A two-helix minibinder against a bacterial DksA/TraR zinc finger protein

The starting design was a minibinder of 66 residues that laid two helices against a largely helical surface of its target, a bacterial zinc finger DksA/TraR C4-type domain-containing protein. All structures here were modelled, so every effect on binding is a prediction rather than a measurement.

Target sequence: MNKIDLKKYKEKLDKELANLEKELESVGRRNPSNPNDWEAKQPEENIPGADLNEVADSIDDFESNSAILNDLEAKYNNVKLALEKIEEETYGLCEVDGKPIEEARLEANPSARTCKEHINTNLR

Starting binder sequence: MSEEERSELVEEIRKSMRRIVISLYKAVSKVKNGVAKREMFEMVGRLDIKLEKLLVEIAEELMKEN

In silico complex, binder last:
């Protein structure tokens, strides 16, 4: 018996995945050798200027895109994992203790990997 | 409130929280002082977790009303 409305959450997860892909494309691109990976956009595409201040600004932009990319990619991977769990019929189980994730937790975050008690747990 | 109305409200709040967190990461990424940058980045991460916890509590209370 499955108490979870899988169709509802699959629809939310599909929508979230599309939104995250849009955000990721603004700061990165898919790795051509591994399309499931994202990499930060390089600033060299437009050659702005030669002085040191412009070079420093380009490096700072790359670092900013990399930090944002890391956060977004983690969220993106969690959504993909949740969709895989729906396919495998394991969606809604806490990765820490194997118990059901609370419905309120899934309502708040359909890609949640842990129950409310383990919300702070660092996974991978 | 109906289950549909609750679901839409919780979803809208979650989207707003994500936008705020991303905007904070963008602002912190521009900080030049490396020590301050690291500390603020950690603060944004803790805020993100607190916002998620709050939304769970909101969802729990709203689910009790039906």

On the binder's first helix, R14 and R18 formed salt bridges with target E16, while I22, Y25 and K26 rested on target L72, D71 and I68, respectively. On its second helix, F41 lay against target A67, D48 and E52 paired with target K75 and R105, and the stretch from L55 to M63 covered the area around target A104 and A108. This sequence served as the first working design, the reference that a variant had to surpass to take its place.

When K15L and K53E were introduced into the working design, predicted binding held steady. In the first helix, leucine removed a positive charge near the target's own K15 but only grazed target E16 and N19. In the second, glutamate leaned on target I119 as lysine had, suggesting that this contact did not depend on charge. Neither replacement was kept.

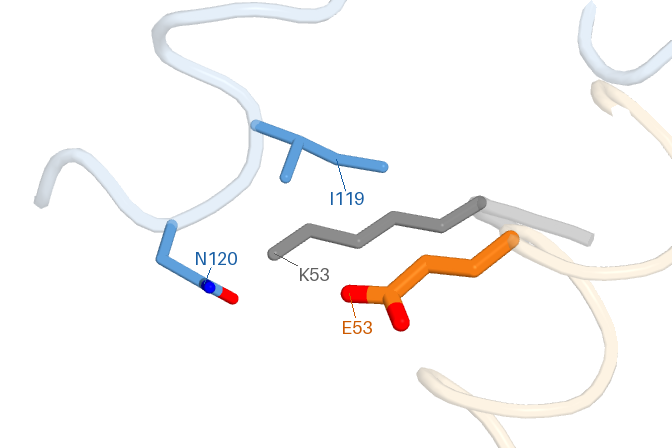
Binder K53E beside target I119 and N120, with the old side chain gray, the new one orange and target residues blue. Each close-up shows one of several predicted models, with close polar atoms joined by dashes; a bond that most other predictions lack is treated as absent in the text.

Given S7T, K15L and K26R, all in the first helix, binding was expected to be essentially unaltered. Threonine lost the serine's hydrogen bond to target K12, leucine again made little contact, and arginine took over the lysine's place on target I68. The working design stayed as it was.

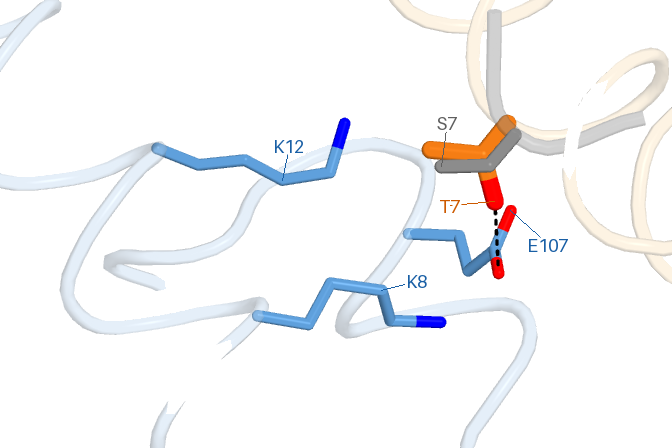
Binder S7T with target K8, K12 and E107.

Following R14K and D48L, predicted affinity decreased sharply. Binder R14 had paired with target E16 and rested on target P110, while binder D48 had paired with target K75. The variant could not be placed reliably on the target, so its contacts were unknown. Disturbing a salt bridge on each helix at once may have been too costly.

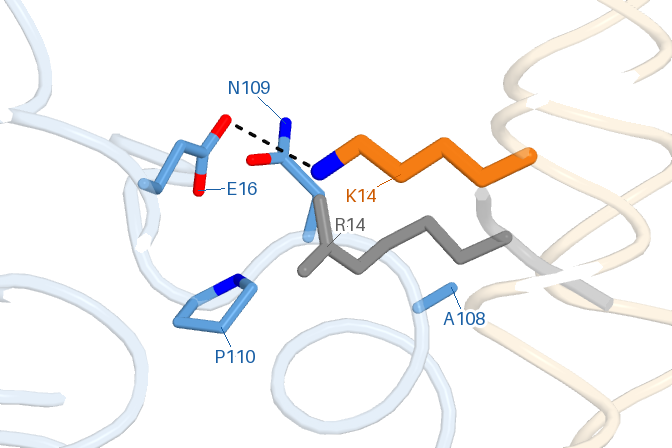
Binder R14K with target E16, A108, N109 and P110.

The prediction for R6F and A59E was that they weakened binding. In the first helix, phenylalanine gave up the arginine's salt bridge to target E107 and found no lasting partner. In the second, glutamate kept the alanine's contact with target A104 but pressed a negative charge against target E107. Either the lost attraction or the new repulsion could have been responsible.

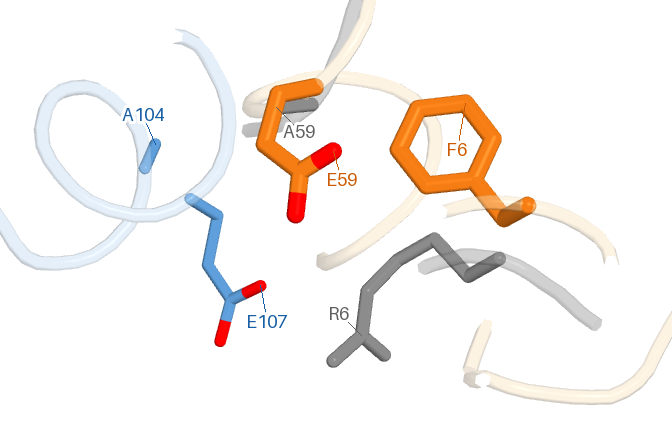
Binder A59E and R6F with target A104 and E107.

When I49H and A59H were placed in the second helix, modelled binding declined. Binder I49 had only brushed target N120, whereas A59 had sat directly on target A104. No dependable arrangement of the complex emerged. Taken with the preceding design, this hinted at limited room at position 59, although neither larger residue was tested alone.

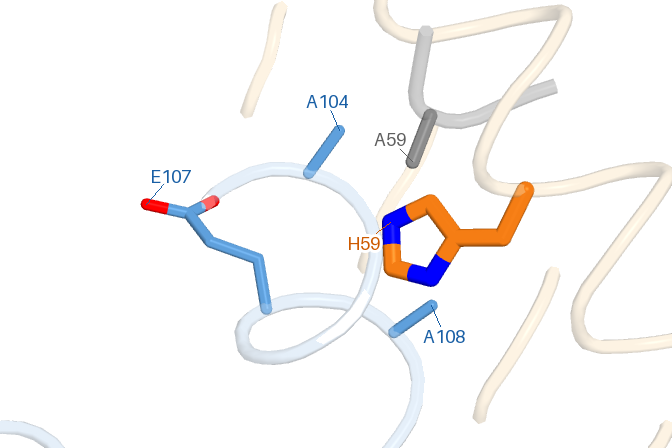
Binder A59H with target A104, E107 and A108.

With V10I and S29G in the first helix, binding was expected to improve. Isoleucine kept the valine's contact with target E107 and offered slightly more nonpolar surface. Glycine lost the packing and backbone hydrogen bond that S29 had made with target S64, but binder R18 and Y25 gained contacts with target L20 and I68, respectively. The smaller residue may have let the helix settle closer. Both replacements entered the working design.

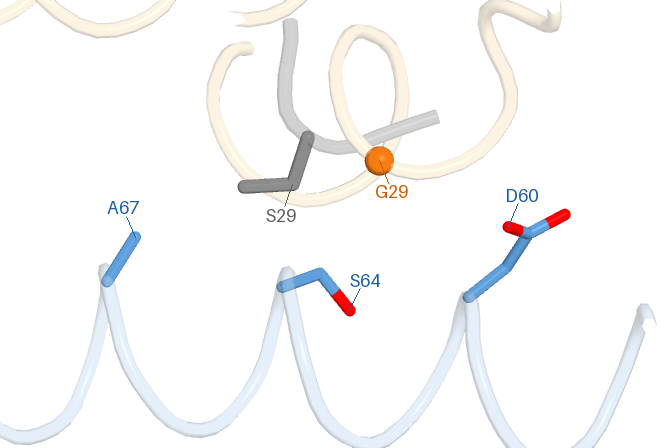
Binder S29G with target D60, S64 and A67.

After K26R and M40G, computed affinity increased over that of the new working design. Arginine lay on target I68 as lysine had, and position 40, in the second helix, had no stable target contact before or after. Its neighbor F41, however, now reached target S64. Since K26R had earlier been part of a neutral design, a local adjustment around the glycine was plausible but unproven. Both were carried forward.

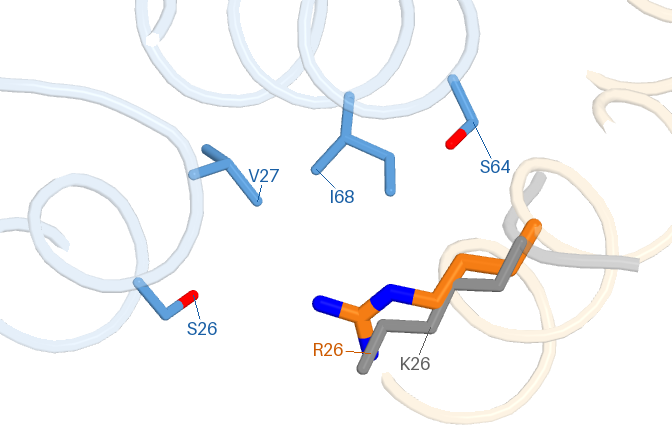
Binder K26R with target S26, V27, S64 and I68.

R18E and M63R were predicted to leave binding about the same. Binder R18 had by now paired with target E16 and E23 and rested on target L20, and glutamate exchanged these contacts for an acid facing acids. Near the end of the second helix, R63 preserved the methionine's packing on target E103 and A104 and added salt bridges to target E103 and E107. A loss and a gain may have cancelled, and the pair was set aside.

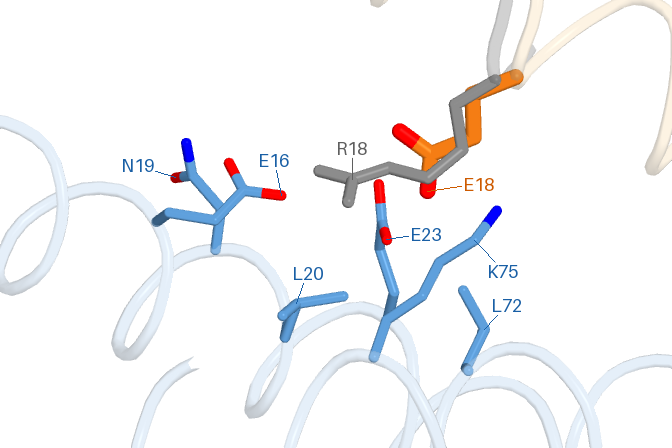
Binder R18E with nearby target residues including E16, L20 and E23.

When S7D and K53E were introduced, modelled binding barely moved. Aspartate traded the hydrogen bond with target K12 for a salt bridge with target K8, but also lay near the acidic target E107, perhaps an even exchange. Binder position 53 stayed on target I119. Neither replacement was retained.

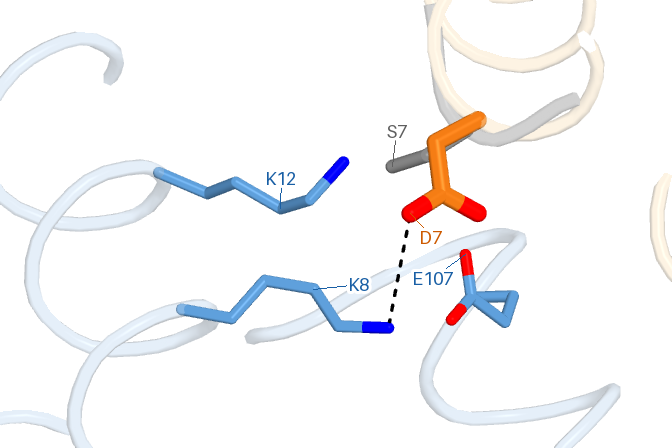
Binder S7D with target K8, K12 and E107.

Given R14M, K37R and M63K, expected binding was diminished. Methionine could make neither R14's salt bridge to target E16 nor its hydrogen bond to the backbone of target A108. Early in the second helix, R37 held target E63 but lost the lysine's pairing with target D60. Binder K63 paired with target E103 at the expense of the methionine's packing. Each site gave something up, so the decline could not be assigned to one.

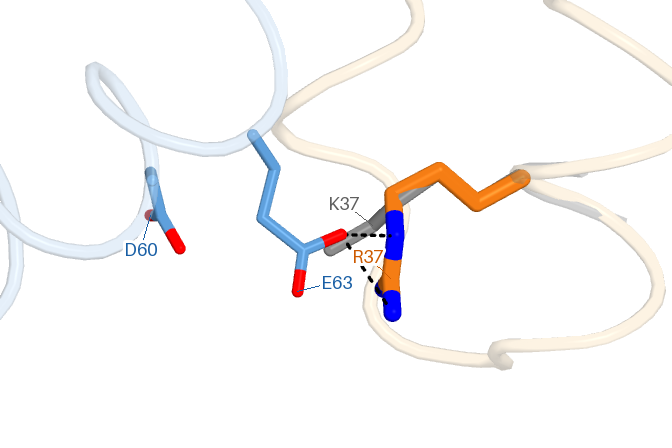
Binder K37R with target D60 and E63.

Predicted affinity fell steeply following R14L and R26S. Leucine lost the arginine's polar links to target E16 and A108. Serine made a backbone hydrogen bond with target S64 but no longer covered target I68. Lysine, methionine and leucine at position 14 had all appeared in poorer designs, which suggested a need for arginine's reach and hydrogen bonding, although each had come with other replacements.

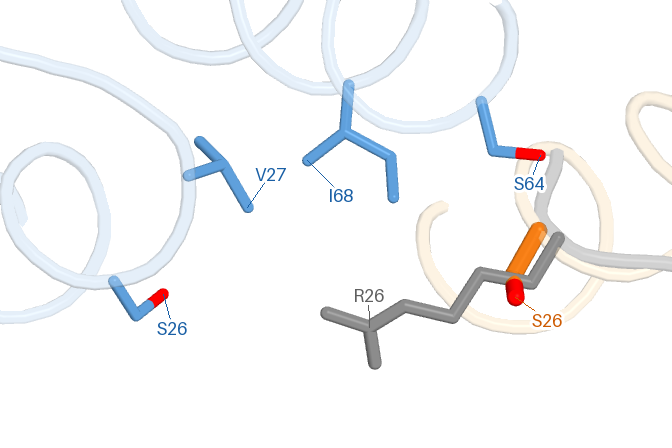
Binder R26S with target S26, V27, S64 and I68.

The expectation for I22K, K30A and L55F was much weaker binding. Binder K22 still lay on target I68, and F55 on target A108, while position 30 remained marginal near target D60. Binder R18 lost target L20, and R26 gained a hydrogen bond to target S64. These modest shifts did not explain so large a drop. A charge against a nonpolar patch, or a rigid ring where leucine had fitted, may have been the cause.

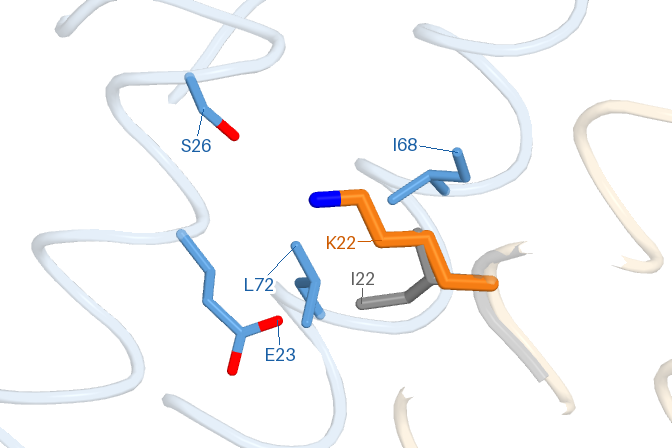
Binder I22K with target E23, S26, I68 and L72.

When K15L, I49L and E65L were made together, predicted binding improved. Binder L15 removed the like charge near target K15, L49 skimmed target I119 and N120 much as isoleucine had, and position 65, in the binder's tail, had no persistent contact in either form. Relief of repulsion may have helped, but earlier designs containing K15L had been neutral, so the source of the gain was unclear. All three joined the working design.

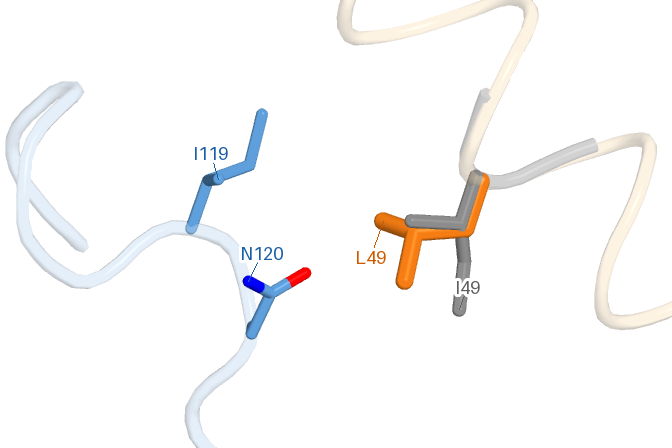
Binder I49L with target I119 and N120.

With R26Q, G29Y and D48N, binding was expected to be greatly diminished. Glutamine stayed on target I68. Tyrosine set a large ring against target E63 and S64, where glycine had taken up almost no room, and binder K37 and F41 both lost their packing on target E63. Asparagine hydrogen bonded to target D71 but gave up the salt bridge to target K75. Crowding and the lost charge pair were both reasonable explanations.

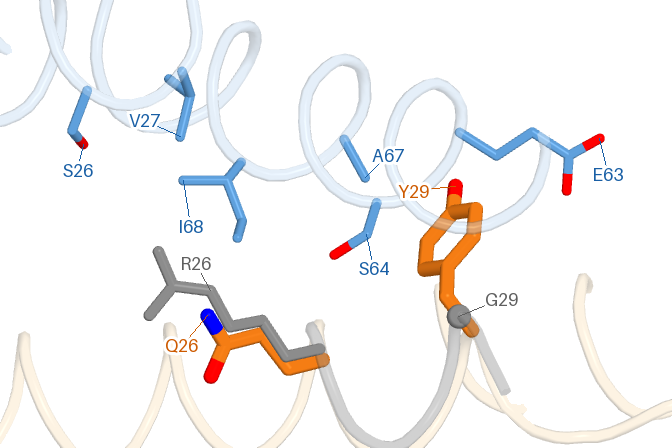
Binder G29Y and R26Q with target residues including E63, S64 and I68.

Computed affinity dropped heavily after F41D and L55Y. The ring of binder F41 had spread across target E63, S64 and A67, whereas aspartate scarcely reached A67 and brought a negative charge to an acidic region. Tyrosine, despite its size, lost most of the leucine's contact with target A108. The second helix thus seemed to have loosened at separate points along its length.

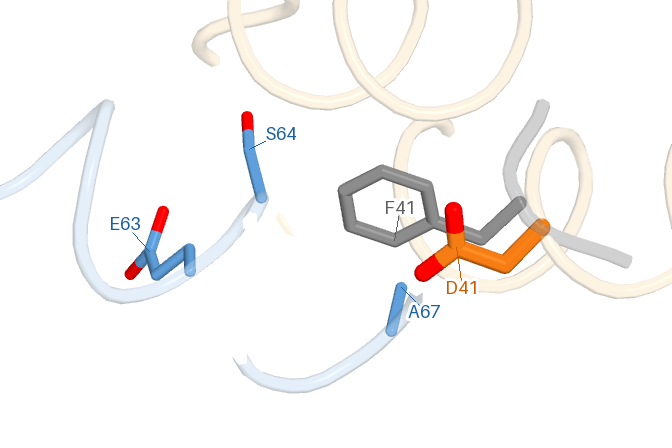
Binder F41D with target E63, S64 and A67.

L15H and K53T were predicted to make little difference to binding. Histidine formed a hydrogen bond to target E16, which leucine had only grazed. Threonine lost the lysine's hydrogen bond to target N120 and most of its contact with target I119, though binder L49 now settled on that residue, possibly compensating. The working design was unchanged.

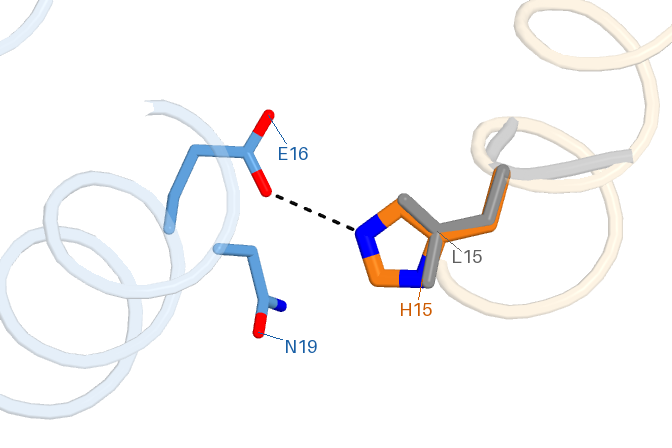
Binder L15H with target E16 and N19.

When I20M and L51F were introduced, one in each helix, modelled binding stayed level. Neither position engaged the target consistently before or after, which probably explained the tolerance. Neither replacement was adopted.

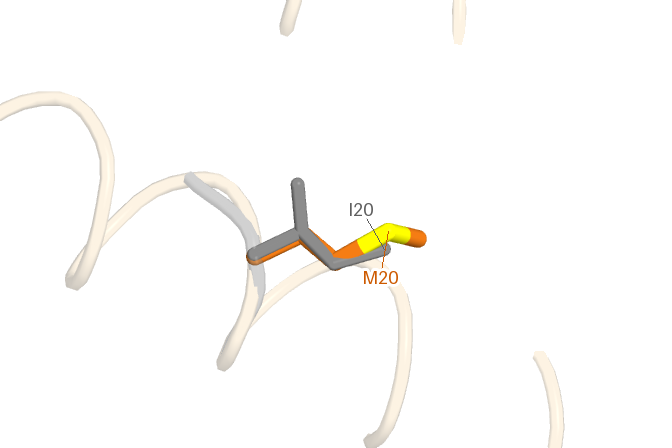
Binder I20M, with no target residue near enough to be shown.

Given N33S, E42A and K53E, expected binding was much as before. Binder positions 33, in the connecting loop, and 42, in the second helix, had no regular target partners in either form. Binder E53 reproduced the lysine's packing on target I119 and hydrogen bond to target N120, again suggesting that charge mattered little there. These replacements were not kept.

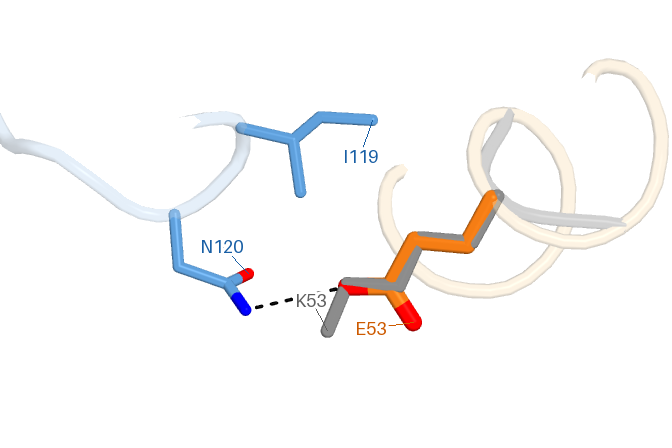
Binder K53E with target I119 and N120.

The best design overall therefore carried V10I, K15L, K26R, S29G, M40G, I49L and E65L. It ranked far above the start in predicted binding, and its interface was modelled with confidence.

Final binder sequence: MSEEERSELIEEIRLSMRRIVISLYRAVGKVKNGVAKREGFEMVGRLDLKLEKLLVEIAEELMKLN

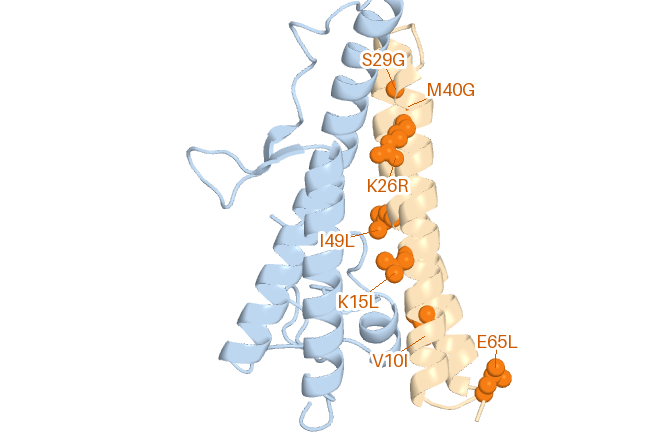
The final complex, with the target pale blue, the binder pale orange and side chains that differ from the start as orange spheres.

Against this target, the predictions favored close nonpolar packing bordered by complementary charges. On the binder's first helix, that meant arginine at 14 facing target E16, with I22, Y25 and a long side chain at 26 gathered around target I68. Isoleucine at 10 and glycine at 29 were favored as a pair. Binder R18 added salt bridges to target E16 and E23, although its reversal was tolerated alongside M63R. On the second helix, the favored pattern was an aromatic ring at 41 over target E63, S64 and A67, leucine at 55 on target A108 and alanine at 59 on target A104. Around these, binder K37 met target D60 and E63, and acids at 48, 52 and 60 met target K75, R105 and K116, respectively.

Binder positions 7, 15 and 53 accepted varied side chains. The predictions disfavored designs that replaced R14, removed the charge at 48, put a charge at 22 or 41, shortened 26 to serine, or added bulk at 29, 55 or 59. Because every design combined replacements, these cautions were firmest where several different residues at one position pointed the same way.